# Substitutions in a minibinder against a cytochrome b5 domain protein

The target is a cytochrome b5 heme-binding domain-containing protein from yeast.

Target sequence: MSESQEQQPAQEPELNEFQKYNASVDRTKLPLFTRAQLQQYNGVDKPELYVAIRGMIYDVTHNSKSYGPGKAYNRLVGRDASRQLGTNKLQLGPNEQLEDEPDNTWYTGDLTEKQNGVVDKWGEFFRKRYKIIGMVVDQERSRK

Starting binder sequence: MLTKFEKEKEKFRKLVKKDYEKLKDKDLNDIREEFLKMAKKSGLKEMYNYLKKNPLAIPDFFDQ

The predicted pose of the binder on its target:
Amino acid sequence: MSESQEQQPAQEPELNEFQKYNASVDRTKLPLFTRAQLQQYNGVDKPELYVAIRGMIYDVTHNSKSYGPGKAYNRLVGRDASRQLGTNKLQLGPNEQLEDEPDNTWYTGDLTEKQNGVVDKWGEFFRKRYKIIGMVVDQERSRK
Amino acid sequence: MLTKFEKEKEKFRKLVKKDYEKLKDKDLNDIREEFLKMAKKSGLKEMYNYLKKNPLAIPDFFDQ
Repeated sequence: MSESQEQQPAQEPELNEFQKYNASVDRTKLPLFTRAQLQQYNGVDKPELYVAIRGMIYDVTHNSKSYGPGKAYNRLVGRDASRQLGTNKLQLGPNEQLEDEPDNTWYTGDLTEKQNGVVDKWGEFFRKRYKIIGMVVDQERSRK
Repeated sequence: MLTKFEKEKEKFRKLVKKDYEKLKDKDLNDIREEFLKMAKKSGLKEMYNYLKKNPLAIPDFFDQ
């Protein structure tokens, strides 16, 4: 019996590997990405697939069936998708776009409490499945 | 008084809760396909149409 088995925490509360990893993340140590850098991680310019939510960047590369080029959720990739998720739109329409920033996919300051709750549910969904690997630094729209 | 859609949605939440352990570790597209299959198999027509039209309606059913 040569393999002691890894974490088999029959006696411990159960978080999965992603939840354990993400709970240990020190945000002050995370690599910082500009939006232009993040955009390259789309499975074409670079082979990795990254999605950000509320500024936190998740590595979704292992799920290319969902996020890869031409796949159903690819429109979330290479950006902070918080606004898309909060408005429940893979592509923002006229009613979800900011008039003065039609390409803004991240700003949630004008969204309702219910919509922001949806963003947070997506964040929790991601933290159970994907590793946090960085933060976005140049999302500077501020609305009171 | 719940609408037909609201009644179907509550039934669907129960189906997902019953199968949660099977679903929780699947990738997003596989969860969506399973949701569509579950709604169709259970005769939940309005829920099926809703899930087809709303690919981002996944986490709503995992927060039981």

All structures and effects on binding described here are computed by a prediction model, not measured in a laboratory.

## D19Q/K24D/P55Q/D63N

In the starting binder, the first baseline, K24 forms a backbone hydrogen bond with target R129, P55 rests against target Y73 and L90, and D63 pairs with target K121. D19 has no lasting target contact. The mutant comes out far behind in the prediction. The model cannot place it reliably, perhaps because a rigid nonpolar contact and a salt bridge are removed together.

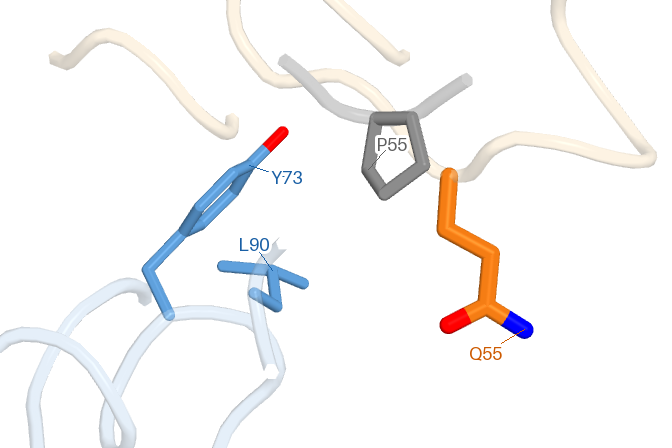
P55Q is overlaid on the earlier pose near target Y73 and L90, with the old side chain gray, the new one orange and target residues blue. Dashes in these pictures mark polar contacts in a single prediction; the text follows the consensus of the predictions, so the two can differ.

## N29S/F62L

Binder N29, in helix 2, makes a backbone hydrogen bond with target S66, while F62, in the terminal loop, leans on target F125. This pair is computed to be strongly favorable and becomes the baseline.

S29 adds a further hydrogen bond to target S66, and neighboring L28 gains a backbone bond to the same serine. L62 keeps the contact with target F125, although binder I31 loses it. The shorter serine may let helix 2 settle closer, but its effect cannot be separated from that of F62L.

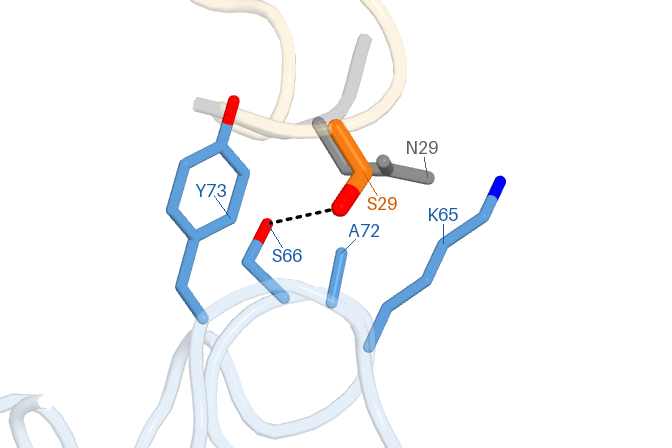
N29S is shown with target K65, S66, A72 and Y73.

## L56F/I58V

On binder helix 4, L56 sits in a pocket formed by target Y73, L85, N88, K89, L90 and W122, while I58 grazes target Y73 and F125. The prediction puts the mutant far behind. F56 adds target L76 and backbone hydrogen bonds, and V58 meets target F125, but binder L28 loses target Y67. The larger ring may shift the binder at the expense of helix 2, so added contacts need not mean a better design.

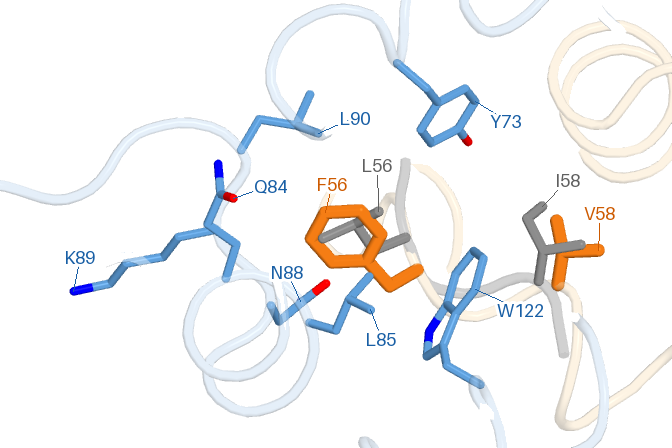
L56F/I58V is shown among target Y73, L85, N88, L90 and W122.

## D30Y/L56W/Q64Y

Binder D30 forms a salt bridge from helix 2 to target K65, L56 occupies the pocket, and terminal Q64 brushes target K121. Replacing them is computed to be highly unfavorable. No dependable binding position emerges. Tryptophan is plausibly too bulky for the pocket, and tyrosine cannot replace the charge of D30.

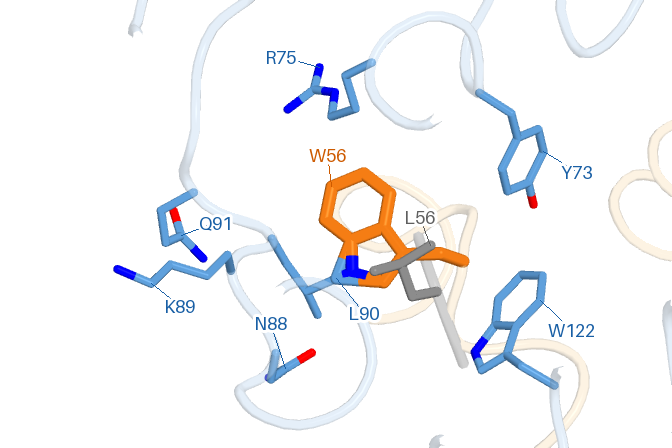
L56W appears with target Y73, N88, K89, L90 and W122.

## D63R/Q64S

In this baseline, binder D63 forms salt bridges with target K128 and R129, while Q64 hardly reaches the target. The mutant falls far behind in the prediction. R63 puts a positive charge near target K121, and this repulsion, along with the lost bridges, probably outweighs new packing by binder I31 and P59.

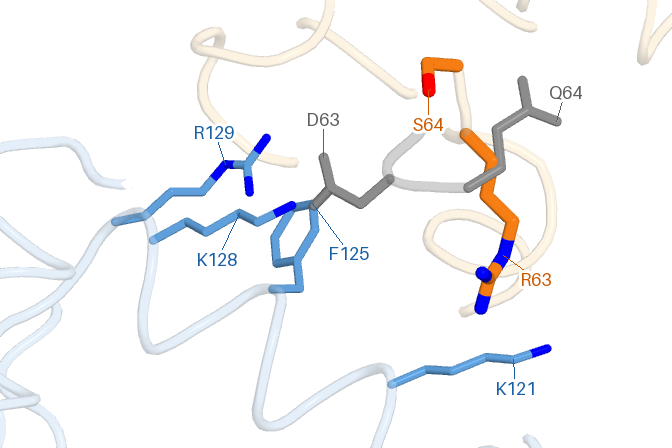
D63R/Q64S is drawn beside target K121, F125, K128 and R129.

## D30Q/Y50H/A57S

Binder D30 pairs with target K65, Y50 in helix 3 has no regular target partner, and A57 skims target N88. The combination is computed to be strongly unfavorable. Q30 lets go of target K65 and binder L28 loses target Y67, while H50 and S57 add nothing. The missing salt bridge is a likely cause, though Y50H could also disturb the binder's own fold.

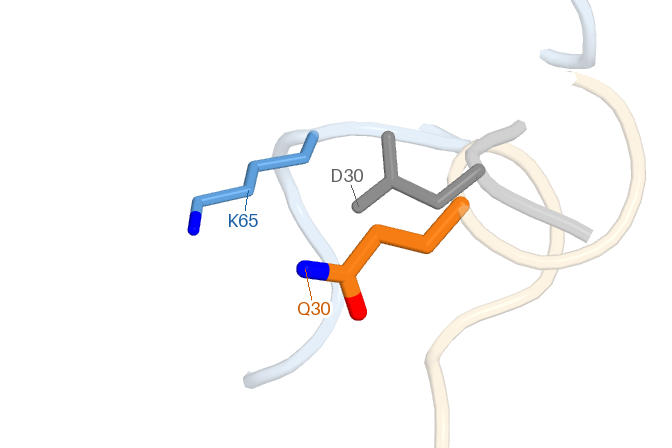
D30Q is shown with target K65.

## D27E/D30K/L56M

Binder D27, in the loop before helix 2, lies against target N63 and K65. D30 pairs with that lysine, and L56 fills the pocket. This mutant comes out far behind in the prediction, and its placement is uncertain. Reversing the charge that faces target K65 is a natural suspect, but the other substitutions may contribute.

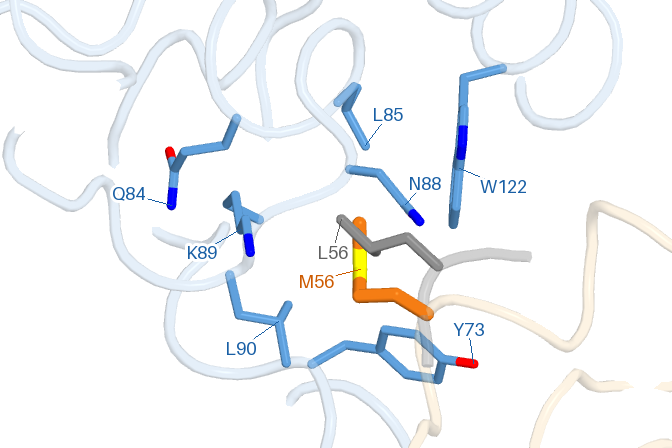
L56M is drawn among target Y73, L85, N88, L90 and W122.

## L28I/I58S

Binder L28 nestles among target Y67, Y73, W122 and F125 and has a backbone bond to target S66, whereas I58 makes only glancing contact. The computed effect is very unfavorable. I28 retains the aromatic neighbors but not the bond, S58 has no lasting contact, and binder D63 loses target R129. Isoleucine branches close to the backbone, which may alter how helix 2 sits, while serine removes nonpolar surface from helix 4.

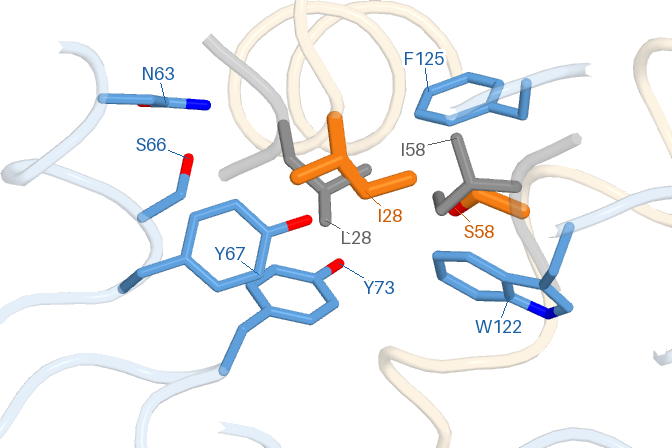
L28I/I58S appears with target S66, Y67, Y73, W122 and F125.

## P55W/L56Y/P59I

Along binder helix 4, P55 meets target Y73 and L90, L56 holds the pocket, and P59 lies on target W122 and F125. Enlarging all three leaves the mutant far behind in the prediction. The model finds no convincing complex, possibly because this closely fitted face cannot accept so much bulk.

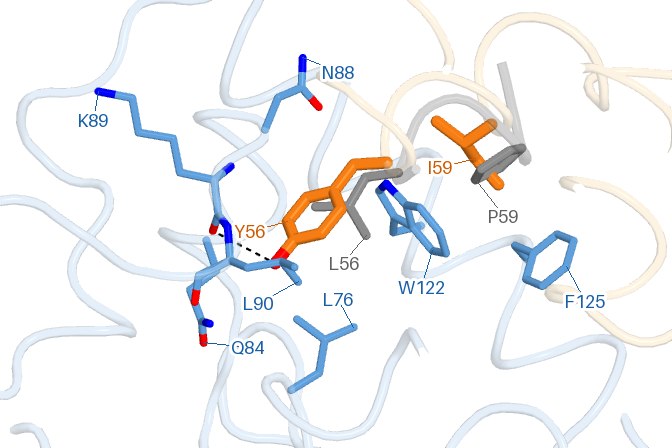
L56Y/P59I is shown near target L76, N88, L90, W122 and F125.

## R32F/P59L/D63N

Binder R32, in helix 2, just reaches target Y73. P59 contacts target W122 and F125, and D63 bridges to target K128 and R129. The mutant is computed to be unfavorable. F32 stays marginal and L59 adds target K121, but the salt bridges disappear, as does the bond from binder L28 to target S66. The polar losses probably exceed the packing gains.

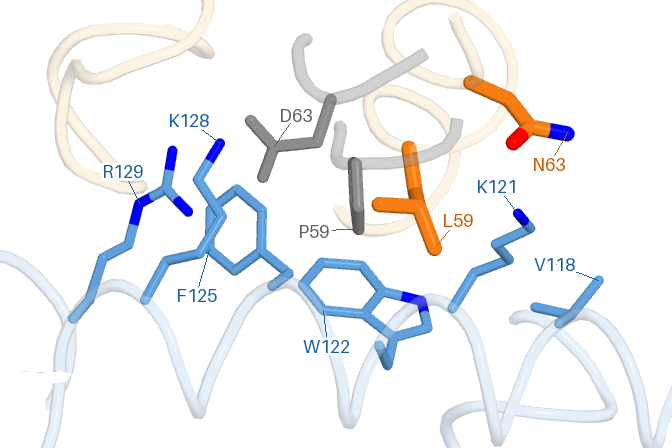
P59L/D63N is drawn with target K121, W122, F125, K128 and R129.

## L56V/P59K/L62D/D63N

Binder L56 occupies the pocket, P59 and L62 cover target F125, and D63 supplies salt bridges. In the prediction, this set lands far behind, with no trustworthy arrangement of the chains. Valine may underfill the pocket, and charged side chains are costly to bury against an aromatic surface.

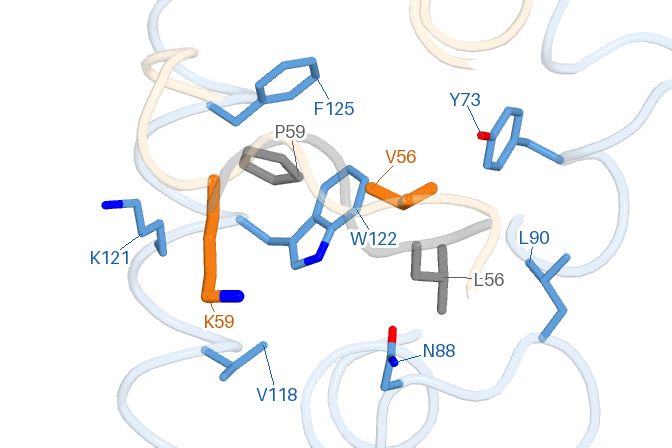
L56V/P59K is overlaid on the earlier pose near target Y73, L90, K121, W122 and F125.

## L28Y/P55I/L56D

Binder L28, P55 and L56 all press against target Y73. Changing them together is computed to be deeply unfavorable, and the binding position is unresolved. Aspartate likely suits the largely nonpolar pocket poorly, while tyrosine may crowd the target's rings.

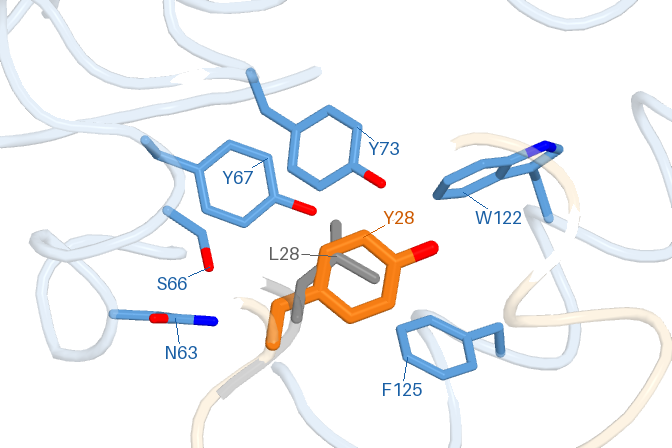
L28Y appears among target S66, Y67, Y73, W122 and F125.

## D27R/L28N/L56I/D63P

Binder D27 and D63 lie by positive target side chains, while L28 and L56 provide nonpolar packing. The mutant comes out far behind in the prediction. Its contacts cannot be read reliably, but removing both acids and making position 28 polar could spoil the match in charge and in hydrophobicity.

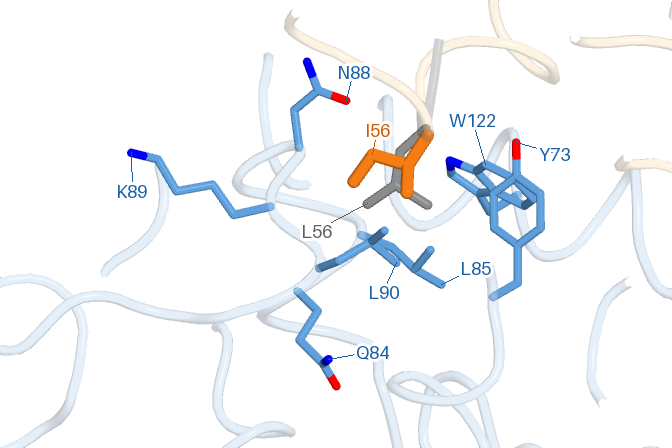
L56I is overlaid on the earlier pose among target Y73, L85, N88, L90 and W122.

## S29D/N54V/P55Q/D63N

Binder S29, N54 and P55 hydrogen-bond with target S66, N88 and Y73 respectively, and D63 pairs with target K128 and R129. These substitutions are computed to be strongly unfavorable. The model settles on no clear placement, perhaps because polar links are disturbed all around the interface.

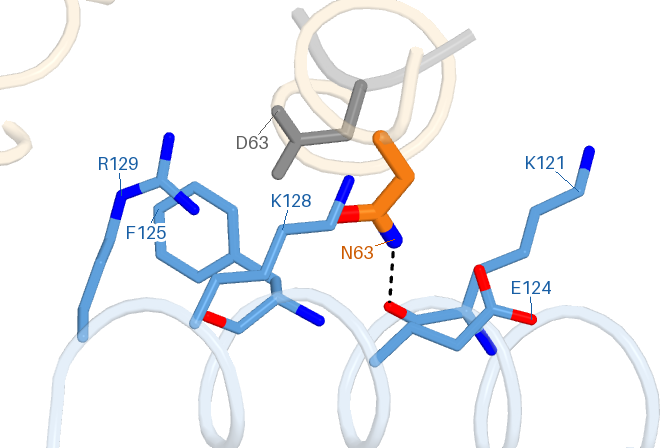
D63N is shown beside target K121, F125, K128 and R129.

## R32F/N54M

Binder R32 grazes target Y73, and N54, in the loop before helix 4, hydrogen-bonds with target N88. The prediction places the pair behind the baseline. F32 remains peripheral, and M54 touches target N88 without bonding to it. Losing that bond may matter, but binder L56 and P59 gain interactions, so the contacts do not fully explain the result.

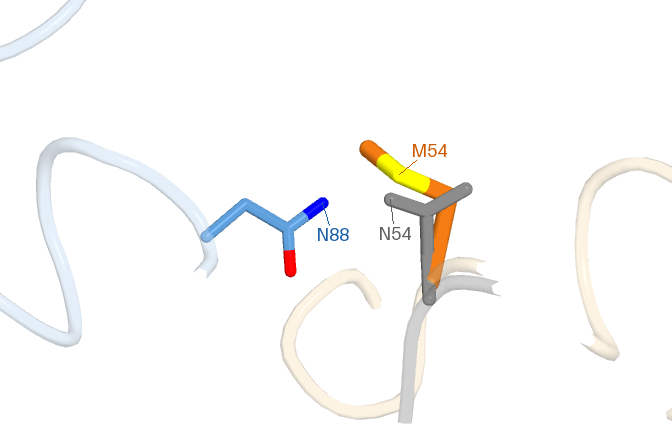
N54M is drawn next to target N88.

## D27E/L28P/D60Y

Binder D27 touches target N63 and K65, L28 sits among the target's aromatic rings, and D60, in helix 4, brushes target K121. The mutant comes out ahead in the prediction and becomes the baseline.

E27 gains hydrogen bonds to target K65 and S66. P28 rests on target S66, Y67, Y73 and F125, giving up W122 and the backbone bond to S66, while Y60 stays marginal. Glutamate's longer reach may help, and proline may stabilize the start of helix 2, although no substitution here is tested alone.

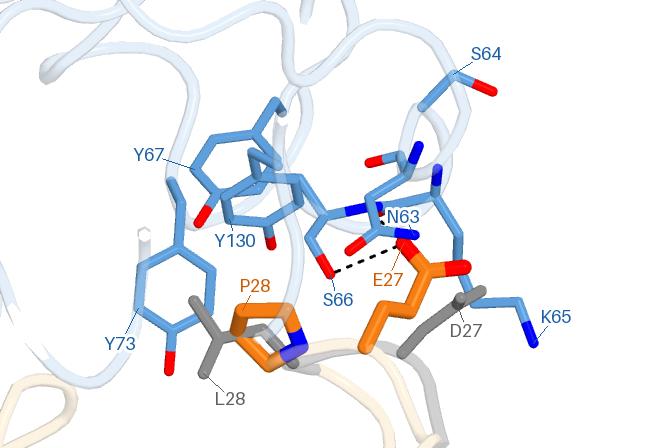
D27E/L28P appears with target N63, K65, S66, Y67, Y73 and Y130.

## F5L/D19N/F35M/P59M

Binder F5 and D19 in helix 1 and F35 in helix 2 lack persistent target contacts, while P59 now touches target K121, W122 and F125. The set is computed to be favorable and is carried forward.

M59 keeps those neighbors and adds a backbone hydrogen bond with target K121. Binder K26 gains one with target R129, and E27 shifts from target K65 to hydrogen-bond with target N63 and Y130. Flexible methionine may fit the aromatic surface better, though the other substitutions could act by adjusting the fold.

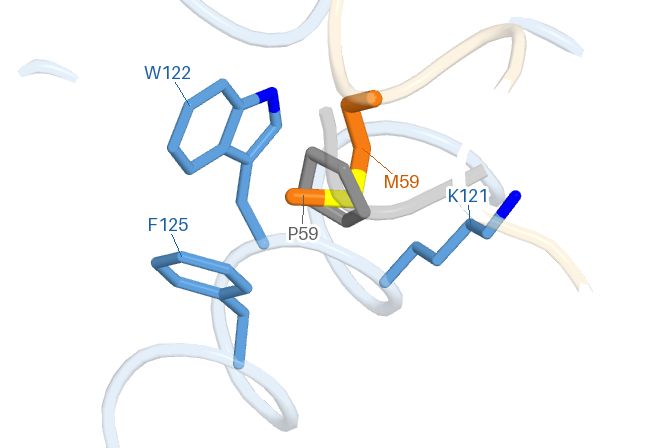
P59M is shown against target K121, W122 and F125.

## What the target wants from a binder

The best design is F5L/D19N/D27E/L28P/N29S/F35M/P59M/D60Y/F62L. It comes out far ahead of the start in the prediction, with a confidently modelled interface.

Final binder sequence: MLTKLEKEKEKFRKLVKKNYEKLKDKEPSDIREEMLKMAKKSGLKEMYNYLKKNPLAIMYFLDQ

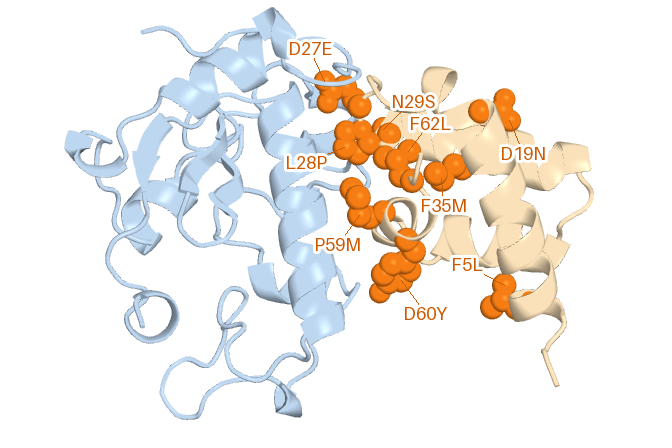
The whole final complex shows the target in pale blue, the binder in pale orange, and side chains that differ from the start as orange spheres.

The predictions favor a nonpolar core of moderately sized side chains. Binder P55 lies against target Y73 and L90, L56 fills the adjoining pocket, and P28, I31, M59 and L62 gather around target F125. Every mutant replacing P55 or L56 falls far behind, although each carries other substitutions too.

Around that core, they favor hydrogen-bonding side chains: binder E27 toward target N63 and Y130, and a small S29 toward target S66. They also favor acids facing the target's positive charges. In the final model, binder D30 and E33 pair with target K65, and binder D63 pairs with target K121.

The predictions argue against neutralizing or reversing the charges at binder positions 30 and 63, putting aromatic bulk at 56, or placing charges in the core. Because the substitutions come in groups, these preferences for individual positions remain inferences.